User: What surface does this nanobody cover on its target, a MoaD/ThiS family protein from the Asgard group?

Target: MLIRFKSFGPLRRLLTTSELTLEMPEDATVNDVIHTIIESSGSDARQLLYDSGKFSGNFIVLVNKTDVDRLDGLNTRLSPGDQVIVLPHVQGG

Starting nanobody: QVQLVESGGGLVQAGGSLRLSCAASRRTESRSSMAWFRQAPGKEREFVAKIYWSDGETTYGDSVKGRFTISRDKGKNTVYLQMDSLKPEDTAVYYCAALVFSPGGGRITVSTYWGQGTQVTVSS

Backbone model:
Amino acid sequence: MLIRFKSFGPLRRLLTTSELTLEMPEDATVNDVIHTIIESSGSDARQLLYDSGKFSGNFIVLVNKTDVDRLDGLNTRLSPGDQVIVLPHVQGG
Amino acid sequence: QVQLVESGGGLVQAGGSLRLSCAASRRTESRSSMAWFRQAPGKEREFVAKIYWSDGETTYGDSVKGRFTISRDKGKNTVYLQMDSLKPEDTAVYYCAALVFSPGGGRITVSTYWGQGTQVTVSS
């Protein structure tokens, strides 16, 4: 299935492209997309997205404009044509 | 092409333990995760456990959480499933799977490779 990935802020600057198309197996999750991006981009992406072994609270992850925290978190299953967005969490600055 | 070989299946009494292994044929493939699935006769294949290869982050299916532990040994290119407090409903063929990505400019393709399966039978 085809998944669109888009990034903003620090992650966008770190990646060579701000948008990617991923061809994922059926039943793939958001976390599968995140880890595929990390493995293809190197340790700097991991250090940006993870804090002390946990996905950083400085980022919001959306699936089709819905925050995954309102779904199954990073284990949210994807459907064909879904868009995954990673953007900075706005905390007053 | 990745080849996966499962081992460690067998017959065990309820409450017992069993450890499955899955060795991958290549160390250099771009692998994002490895997983265990299971399928009992007449049922759909069920997710059991997943481990992300580089950082070791794990996820478990609800029916096995707290009883099963997935781990990996990167040096042996092997993933393990430690199964404790086994129940008759854990009886199934257990399959190893690997998610492998092919990097490209604006496109990444992820493929799933499957092992042949190993039978686990839990008697009451």
């Amino acid at each position: 299935m085809l998944i669109r990935f888009k990034s903003f802020g620090p992650l966008r600057r770190l990646l060579t492209t701000s948008e990617l198309t991923l061809e994922m197996p059926e039943d793939a999750t958001v976390n599968d997309v995140i880890h595929t991006i990390i493995e293809s981009s190197g340790s700097d992406a991991r250090q940006l997205l993870y804090d002390s072994g946990k996905f950083s609270g400085n980022f919001i992850v959306l699936v089709n404009k819905t925050d995954v925290d309102r779904l199954d978190g990073l284990n949210t299953r994807l459907s064909p044509g879904d868009q995954v967005i990673v953007l900075p969490h706005v905390q007053g600055g | 092409q990745v080849q996966l070989v499962e081992s460690g299946g067998g017959l065990v009494q309820a409450g017992g333990s069993l450890r499955l292994s899955c060795a991958a044929s290549r160390r250099t493939e771009s692998r994002s995760s490895m997983a265990w699935f299971r399928q009992a006769p007449g049922k759909e294949r069920e997710f059991v456990a997943k481990i992300y290869w580089s950082d070791g982050e794990t996820t478990y299916g609800d029916s096995v959480k707290g009883r099963f532990t997935i781990s990996r040994d990167k040096g042996k290119n092997t993933v393990y499933l430690q199964m404790d407090s086994l129940k008759p409903e854990d009886t199934a063929v257990y399959y190893c799977a690997a998610l492998v990505f092919s990097p490209g400019g604006g496109r990444i393709t992820v493929s799933t490779y499957w092992g042949q399966g190993t039978q686990v039978t839990v008697s009451s």

Advisor: It covers an exposed strand, the loop after it and one face of a helix. All structures and binding effects here are computed, not measured. Residues are numbered sequentially along each chain, without an antibody numbering scheme, and mutations are always in the nanobody.

User: In CDR3, Gly106 makes a backbone hydrogen bond with target Thr21, while Val110 makes one with target Glu23 and packs on Met24 and Pro25. Is mutating Gly106 to Ser and Val110 to Tyr likely to strengthen binding?

Advisor: No, it probably weakens it. Those contacts persist and Tyr110 adds a hydrogen bond to target Thr36, so the contacts don't explain the loss.

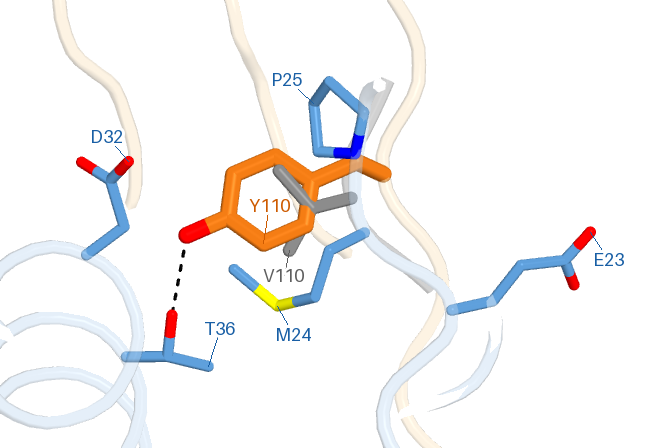
Val110 to Tyr near target Glu23, Met24, Pro25 and Thr36, with the old side chain gray, the new one orange and target residues blue. Only one of the repeated predictions is pictured each time, with dashes for its possible hydrogen bonds; the text goes by what most predictions agree on, which may be fewer bonds.

User: Phe101 lies against target Thr36, Glu39 and Ser40, and Thr112 grazes target Pro25. Claim: Phe101 to Thr with Thr112 to Phe makes a better binder. Agree or disagree?

Advisor: Disagree; predicted binding is far worse, with no reliable placement on the target. Removing the ring from the helix is a plausible cause, though added bulk at 112 could contribute.

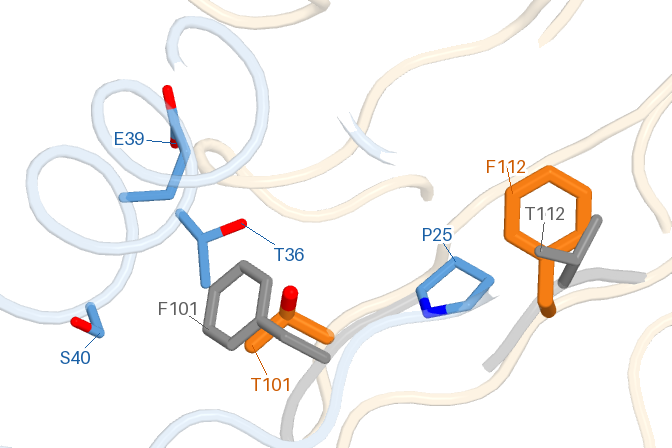
Phe101 to Thr and Thr112 to Phe, overlaid on the earlier pose, with target Pro25, Thr36, Glu39 and Ser40.

User: Tyr52 in CDR2 packs on target Asn31, Asp32 and His35, hydrogen bonding to Asp32's side chain and backbone. Leu99 rests on target Pro25. Would Tyr52 to Gln with Leu99 to Thr be preferred?

Advisor: No, the starting design is predicted to bind far better. The candidate finds no dependable pose. Glutamine can hydrogen bond but lacks tyrosine's flat packing face, which may matter, as may the shortening at 99.

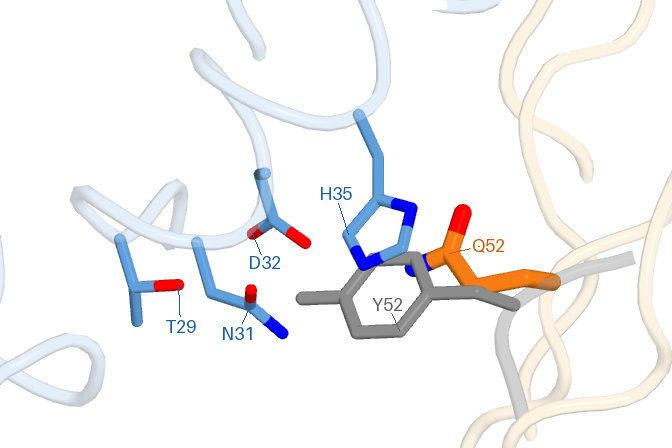
Tyr52 to Gln beside target Asn31, Asp32 and His35.

User: Gly106 pairs with target Thr21, and Arg107 packs on it while forming a salt bridge with target Glu23. Is Gly106 to Gln with Arg107 to Thr likely to help?

Advisor: No, it is probably neutral. Both Thr21 contacts survive, while the salt bridge and Ile108's packing on target Thr36 disappear. That bridge seems dispensable, and the starting design stays.

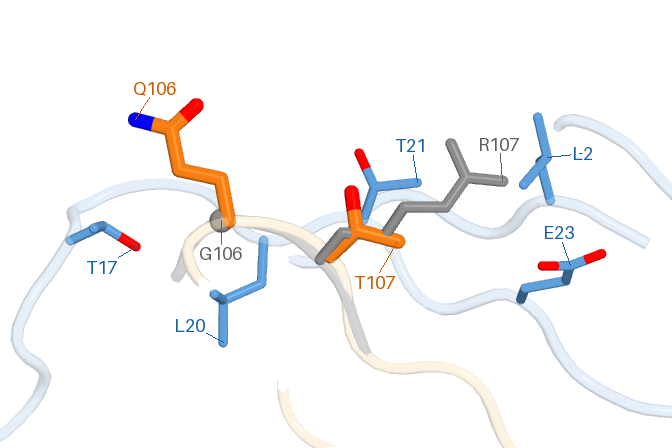
Gly106 to Gln and Arg107 to Thr near target Thr21 and Glu23.

User: Leu99 touches target Pro25. Ile108 packs on target Leu20, Leu22 and Thr36 and pairs its backbone with Thr21 and Glu23. Claim: Leu99 to Pro with Ile108 to Val improves binding. Agree?

Advisor: Disagree; it is expected to bind far worse, and its position becomes uncertain. Proline may distort the base of CDR3, and valine may underfill the space between the target's strand and helix.

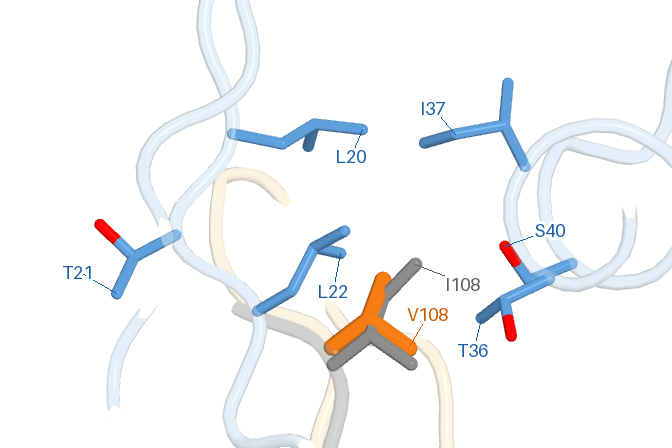
Ile108 to Val among target Leu20, Leu22 and Thr36.

User: The nanobody's Ser32, in CDR1, only brushes target Thr36 and Glu39. Would Ser32 to Leu be preferred?

Advisor: Yes, it is predicted to bind better and becomes the best design so far. Leu32 packs on target His35, although Phe101 loses its contact with target Thr36. The longer, nonpolar side chain probably covers helix surface that serine leaves open.

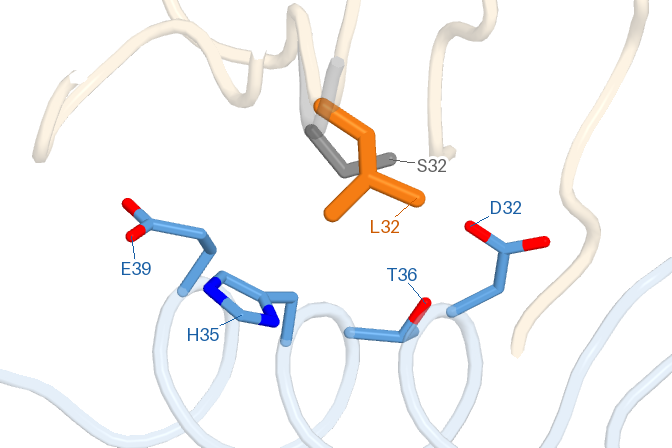
Ser32 to Leu facing target His35, Thr36 and Glu39.

User: Tyr52 sits against target Asn31, Asp32 and His35, and Phe101 against target Glu39 and Ser40. Is Tyr52 to Arg with Phe101 to Lys likely to strengthen binding?

Advisor: No, it probably weakens it greatly, and no convincing complex emerges. Positive charges might seem suited to these acidic neighbors, but flexible chains apparently cannot replace both rings.

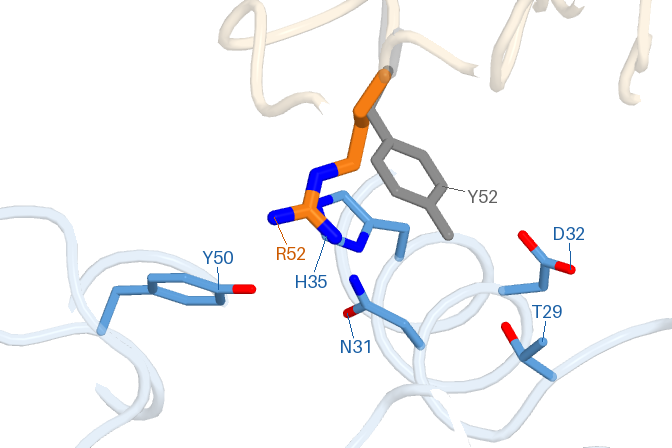
Tyr52 to Arg, overlaid on the earlier pose, with target Asn31, Asp32 and His35.

User: Phe101 packs on target Glu39 and Ser40, while Pro103 has no steady contact. Claim: Phe101 to Tyr with Pro103 to Val beats the best design so far. Agree or disagree?

Advisor: Agree, it is predicted to bind better, and both mutations carry forward. Tyr101 keeps the packing and hydrogen bonds to target Glu39's backbone, while Val103 grazes target Ser40. Framework Arg45 gains a salt bridge with target Asp27, though Gly106 releases target Thr21 and Ile108 leaves target Leu22. The hydroxyl may help secure the ring, but neither mutation is isolated.

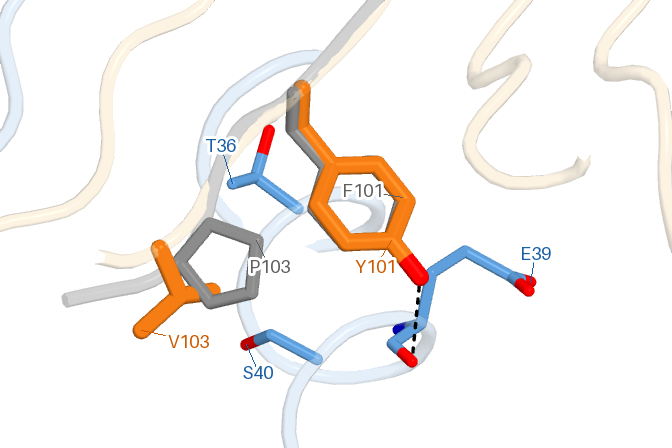
Phe101 to Tyr and Pro103 to Val near target Thr36, Glu39 and Ser40.

User: Glu57 hydrogen bonds to target Asn31, His35 and Tyr50, and Tyr101 to target Glu39's backbone. Would Glu57 to Thr with Tyr101 to Phe be preferred?

Advisor: No, the best design so far is expected to bind better. Thr57 barely reaches target His35, and Phe101 packs without the hydrogen bond. Either loss of polar contact could be responsible.

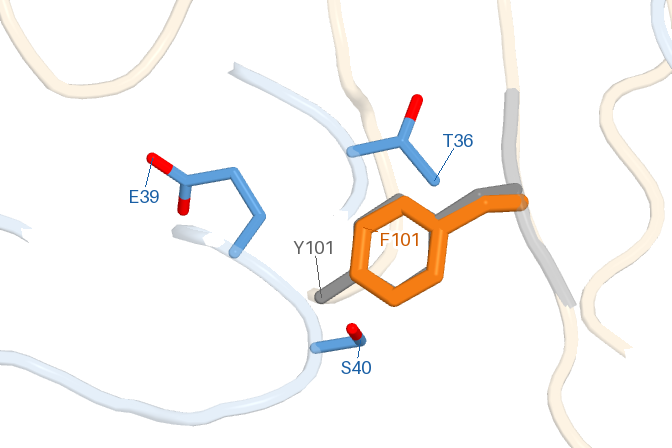
Tyr101 to Phe beside target Glu39 and Ser40.

User: Trp53 has no lasting target contact. Asp55 hydrogen bonds to target His35 and forms a packed salt bridge with Arg46. Is Trp53 to Arg with Asp55 to Asn likely to help?

Advisor: No, it probably weakens binding. Arg53 bridges to target Glu39, but Asn55 only skims target His35 and Tyr50. Leu32 gains helix contacts, Ser54 switches from target Glu39 to His35, Tyr52 loses its bond to target Asp32's backbone, and Arg45 loses its bridge. This rearrangement may cost more than the new ion pair provides.

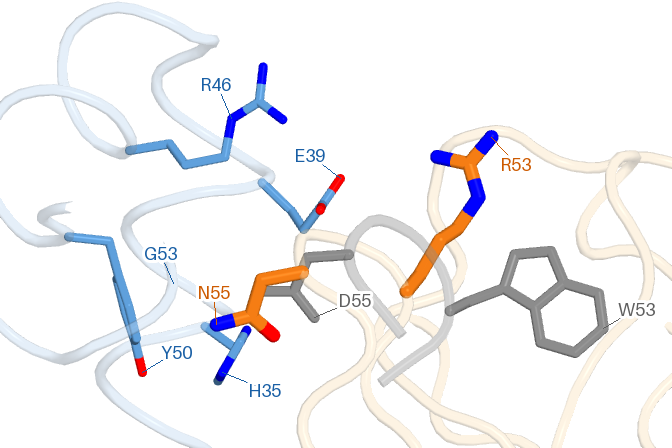
Trp53 to Arg and Asp55 to Asn near target His35, Glu39, Arg46 and Tyr50.

User: Arg107 now just packs on target Thr21, and Thr112 grazes target Pro25. Claim: Arg107 to Ile with Thr112 to Arg gives a better binder. Agree?

Advisor: Agree; predicted binding improves, making this the best design so far. Ile107 keeps the Thr21 contact. Arg112 packs on target Pro25 and forms a salt bridge with Asp27, displacing Leu99 and Arg45 from those roles. Arginine's long stem and charged tip plausibly suit that loop, though Ile107 may share the credit.

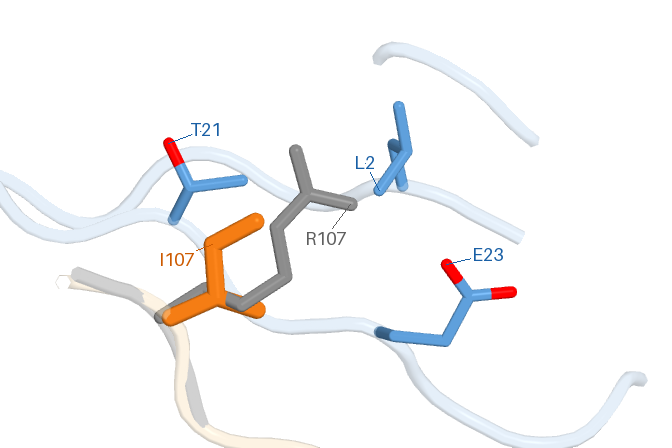
Arg107 to Ile beside target Thr21 and Glu23.

User: Glu57 bonds to target Asn31, His35 and Tyr50, and Tyr101 engages target Glu39 and Ser40. Would Glu57 to Pro with Tyr101 to Ser be preferred?

Advisor: No, the best design so far should bind better, by prediction. Pro57 hardly touches target His35, and Ser101 has no stable contact. Both are probably too short to reach their former partners.

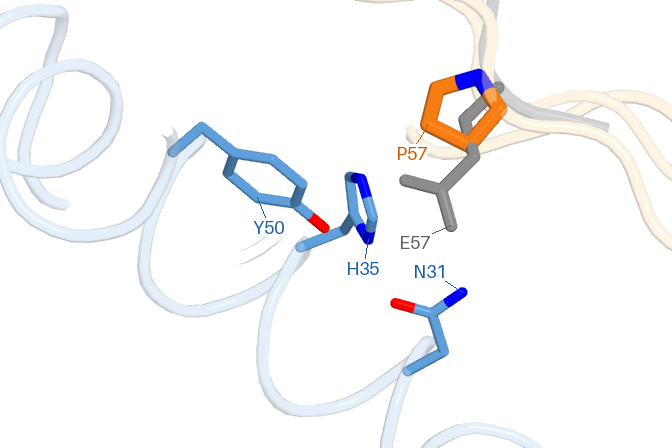
Glu57 to Pro near target Asn31, His35 and Tyr50.

User: Leu32 packs on target His35. Is Leu32 to Ser likely to strengthen binding?

Advisor: No, it probably weakens it. Ser32 merely brushes target Thr36, and Tyr101's new packing on that residue apparently does not compensate. Single mutations in both directions now favor leucine.

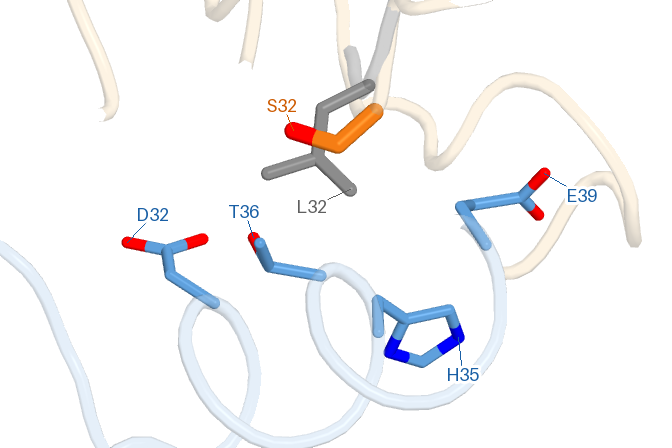
Leu32 to Ser facing target His35, Thr36 and Glu39.

User: The nanobody's Lys50 forms a salt bridge with target Asp32, and Ser54 hydrogen bonds to target Glu39 and Arg46. Claim: Lys50 to Asn with Ser54 to Arg binds better. Agree or disagree?

Advisor: Disagree; predicted binding is about equal, so neither mutation is kept. Asn50 loses steady contact. Arg54 packs on both target residues and bridges to Glu39, but brings its positive charge close to Arg46. Gains and losses may cancel.

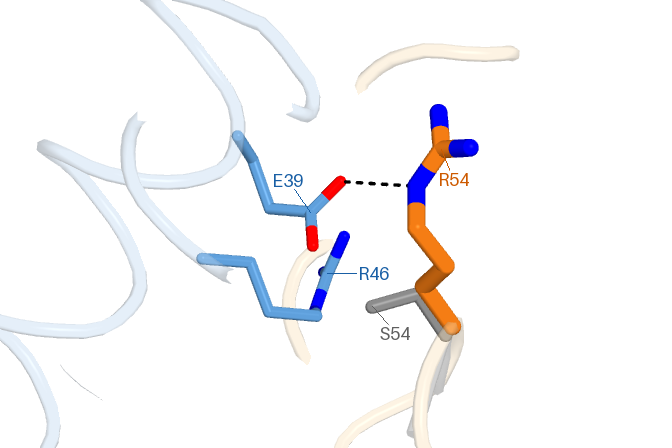
Ser54 to Arg near target Glu39 and Arg46.

User: Glu57 bonds to target Asn31, His35 and Tyr50, while Val103 grazes target Ser40. Would Glu57 to Ser with Val103 to Ala be preferred?

Advisor: No, the best design so far is predicted to bind better. Ser57 scarcely meets target His35, and Ala103 loses touch. Every shorter residue tried at 57 forfeits the hydrogen bonds and fares worse, suggesting glutamate's reach matters, although each comes with another mutation.

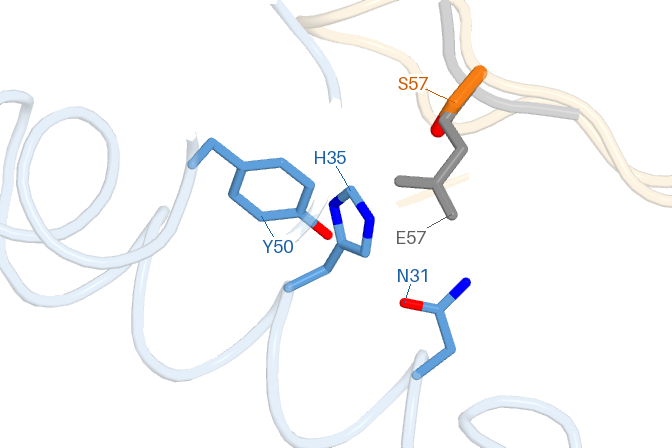
Glu57 to Ser near target Asn31, His35 and Tyr50.

User: Ser54 hydrogen bonds to target Glu39 and Arg46. Is Ser54 to Arg alone likely to help?

Advisor: No, it is probably neutral, and serine stays. Arg54 packs on target Glu39 and forms a salt bridge, seemingly an even trade for serine's bonds. Since the result is similar with or without Lys50, that lysine's bridge may contribute little.

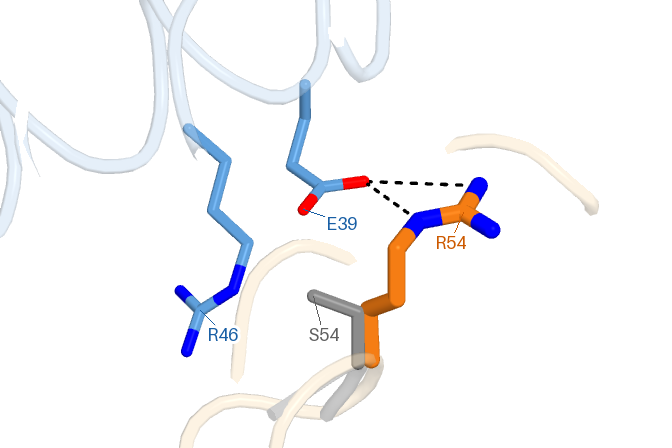
Ser54 to Arg with target Glu39 and Arg46.

User: Ile108 pairs with the backbone of target Thr21 and Glu23 and packs on Leu22 and Thr36. Claim: Ile108 to Asn makes a better binder. Agree?

Advisor: Disagree; predicted binding is far worse, with no trustworthy pose. This mutation alone suffices, probably because a polar amide fits poorly in the largely nonpolar groove between the target's strand and helix.

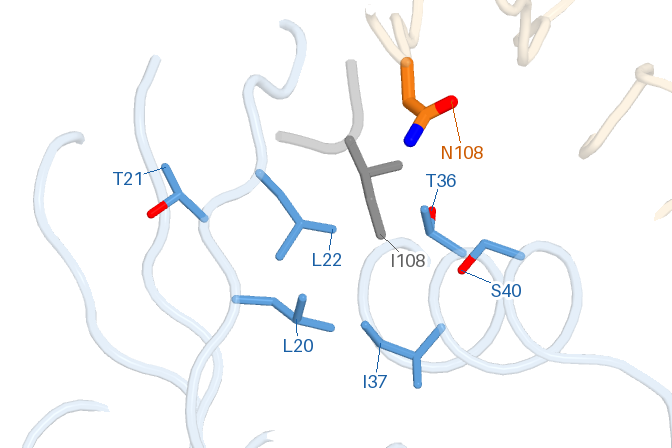
Ile108 to Asn, overlaid on the earlier pose, with target Leu20, Leu22 and Thr36.

User: Asp55 hydrogen bonds to target His35. Would Asp55 to Leu be preferred?

Advisor: No; neither is predicted to bind better, so aspartate remains. Leu55 packs on target His35, Arg46 and Tyr50, and Leu32 adds contact with target Thr36. Packing seems able to replace the polar contact here.

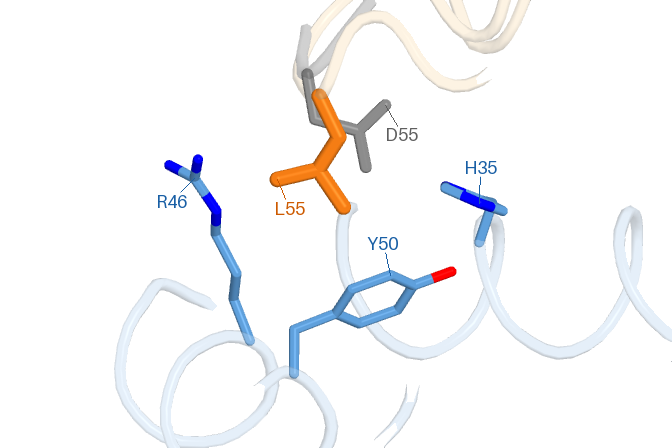
Asp55 to Leu beside target His35, Arg46 and Tyr50.

User: Which design is best overall, and what does this target want?

Advisor: The best combines Ser32 to Leu, Phe101 to Tyr, Pro103 to Val, Arg107 to Ile and Thr112 to Arg. It has a confidently modelled interface and is predicted to bind far better than the start.

Final nanobody: QVQLVESGGGLVQAGGSLRLSCAASRRTESRLSMAWFRQAPGKEREFVAKIYWSDGETTYGDSVKGRFTISRDKGKNTVYLQMDSLKPEDTAVYYCAALVYSVGGGIITVSRYWGQGTQVTVSS

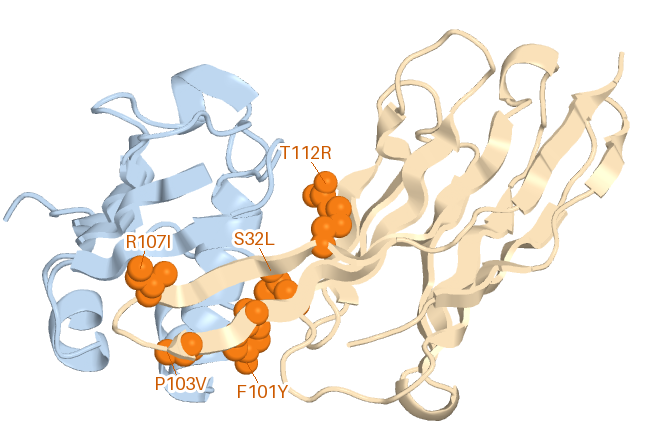
The final complex, with the target pale blue, the nanobody pale orange and side chains differing from the start as orange spheres.

The predictions favor a CDR3 that pairs with the target's strand through the backbones of Ile108 and Val110, with Ile108 filling the adjoining groove. Against the target's helix they favor leucine at nanobody position 32, tyrosines at 52 and 101, and a long hydrogen-bonding glutamate at 57. Arginine at 112 appears to suit target Pro25 and Asp27. Only the preferences at 32 and 108 rest on single mutations.

Nanobody positions 54, 55 and 107 look tolerant, and an extra salt bridge does not reliably improve predicted binding. The predictions argue against a polar residue at 108, shortening 32 or 57, and giving up the aromatic rings at 52 and 101.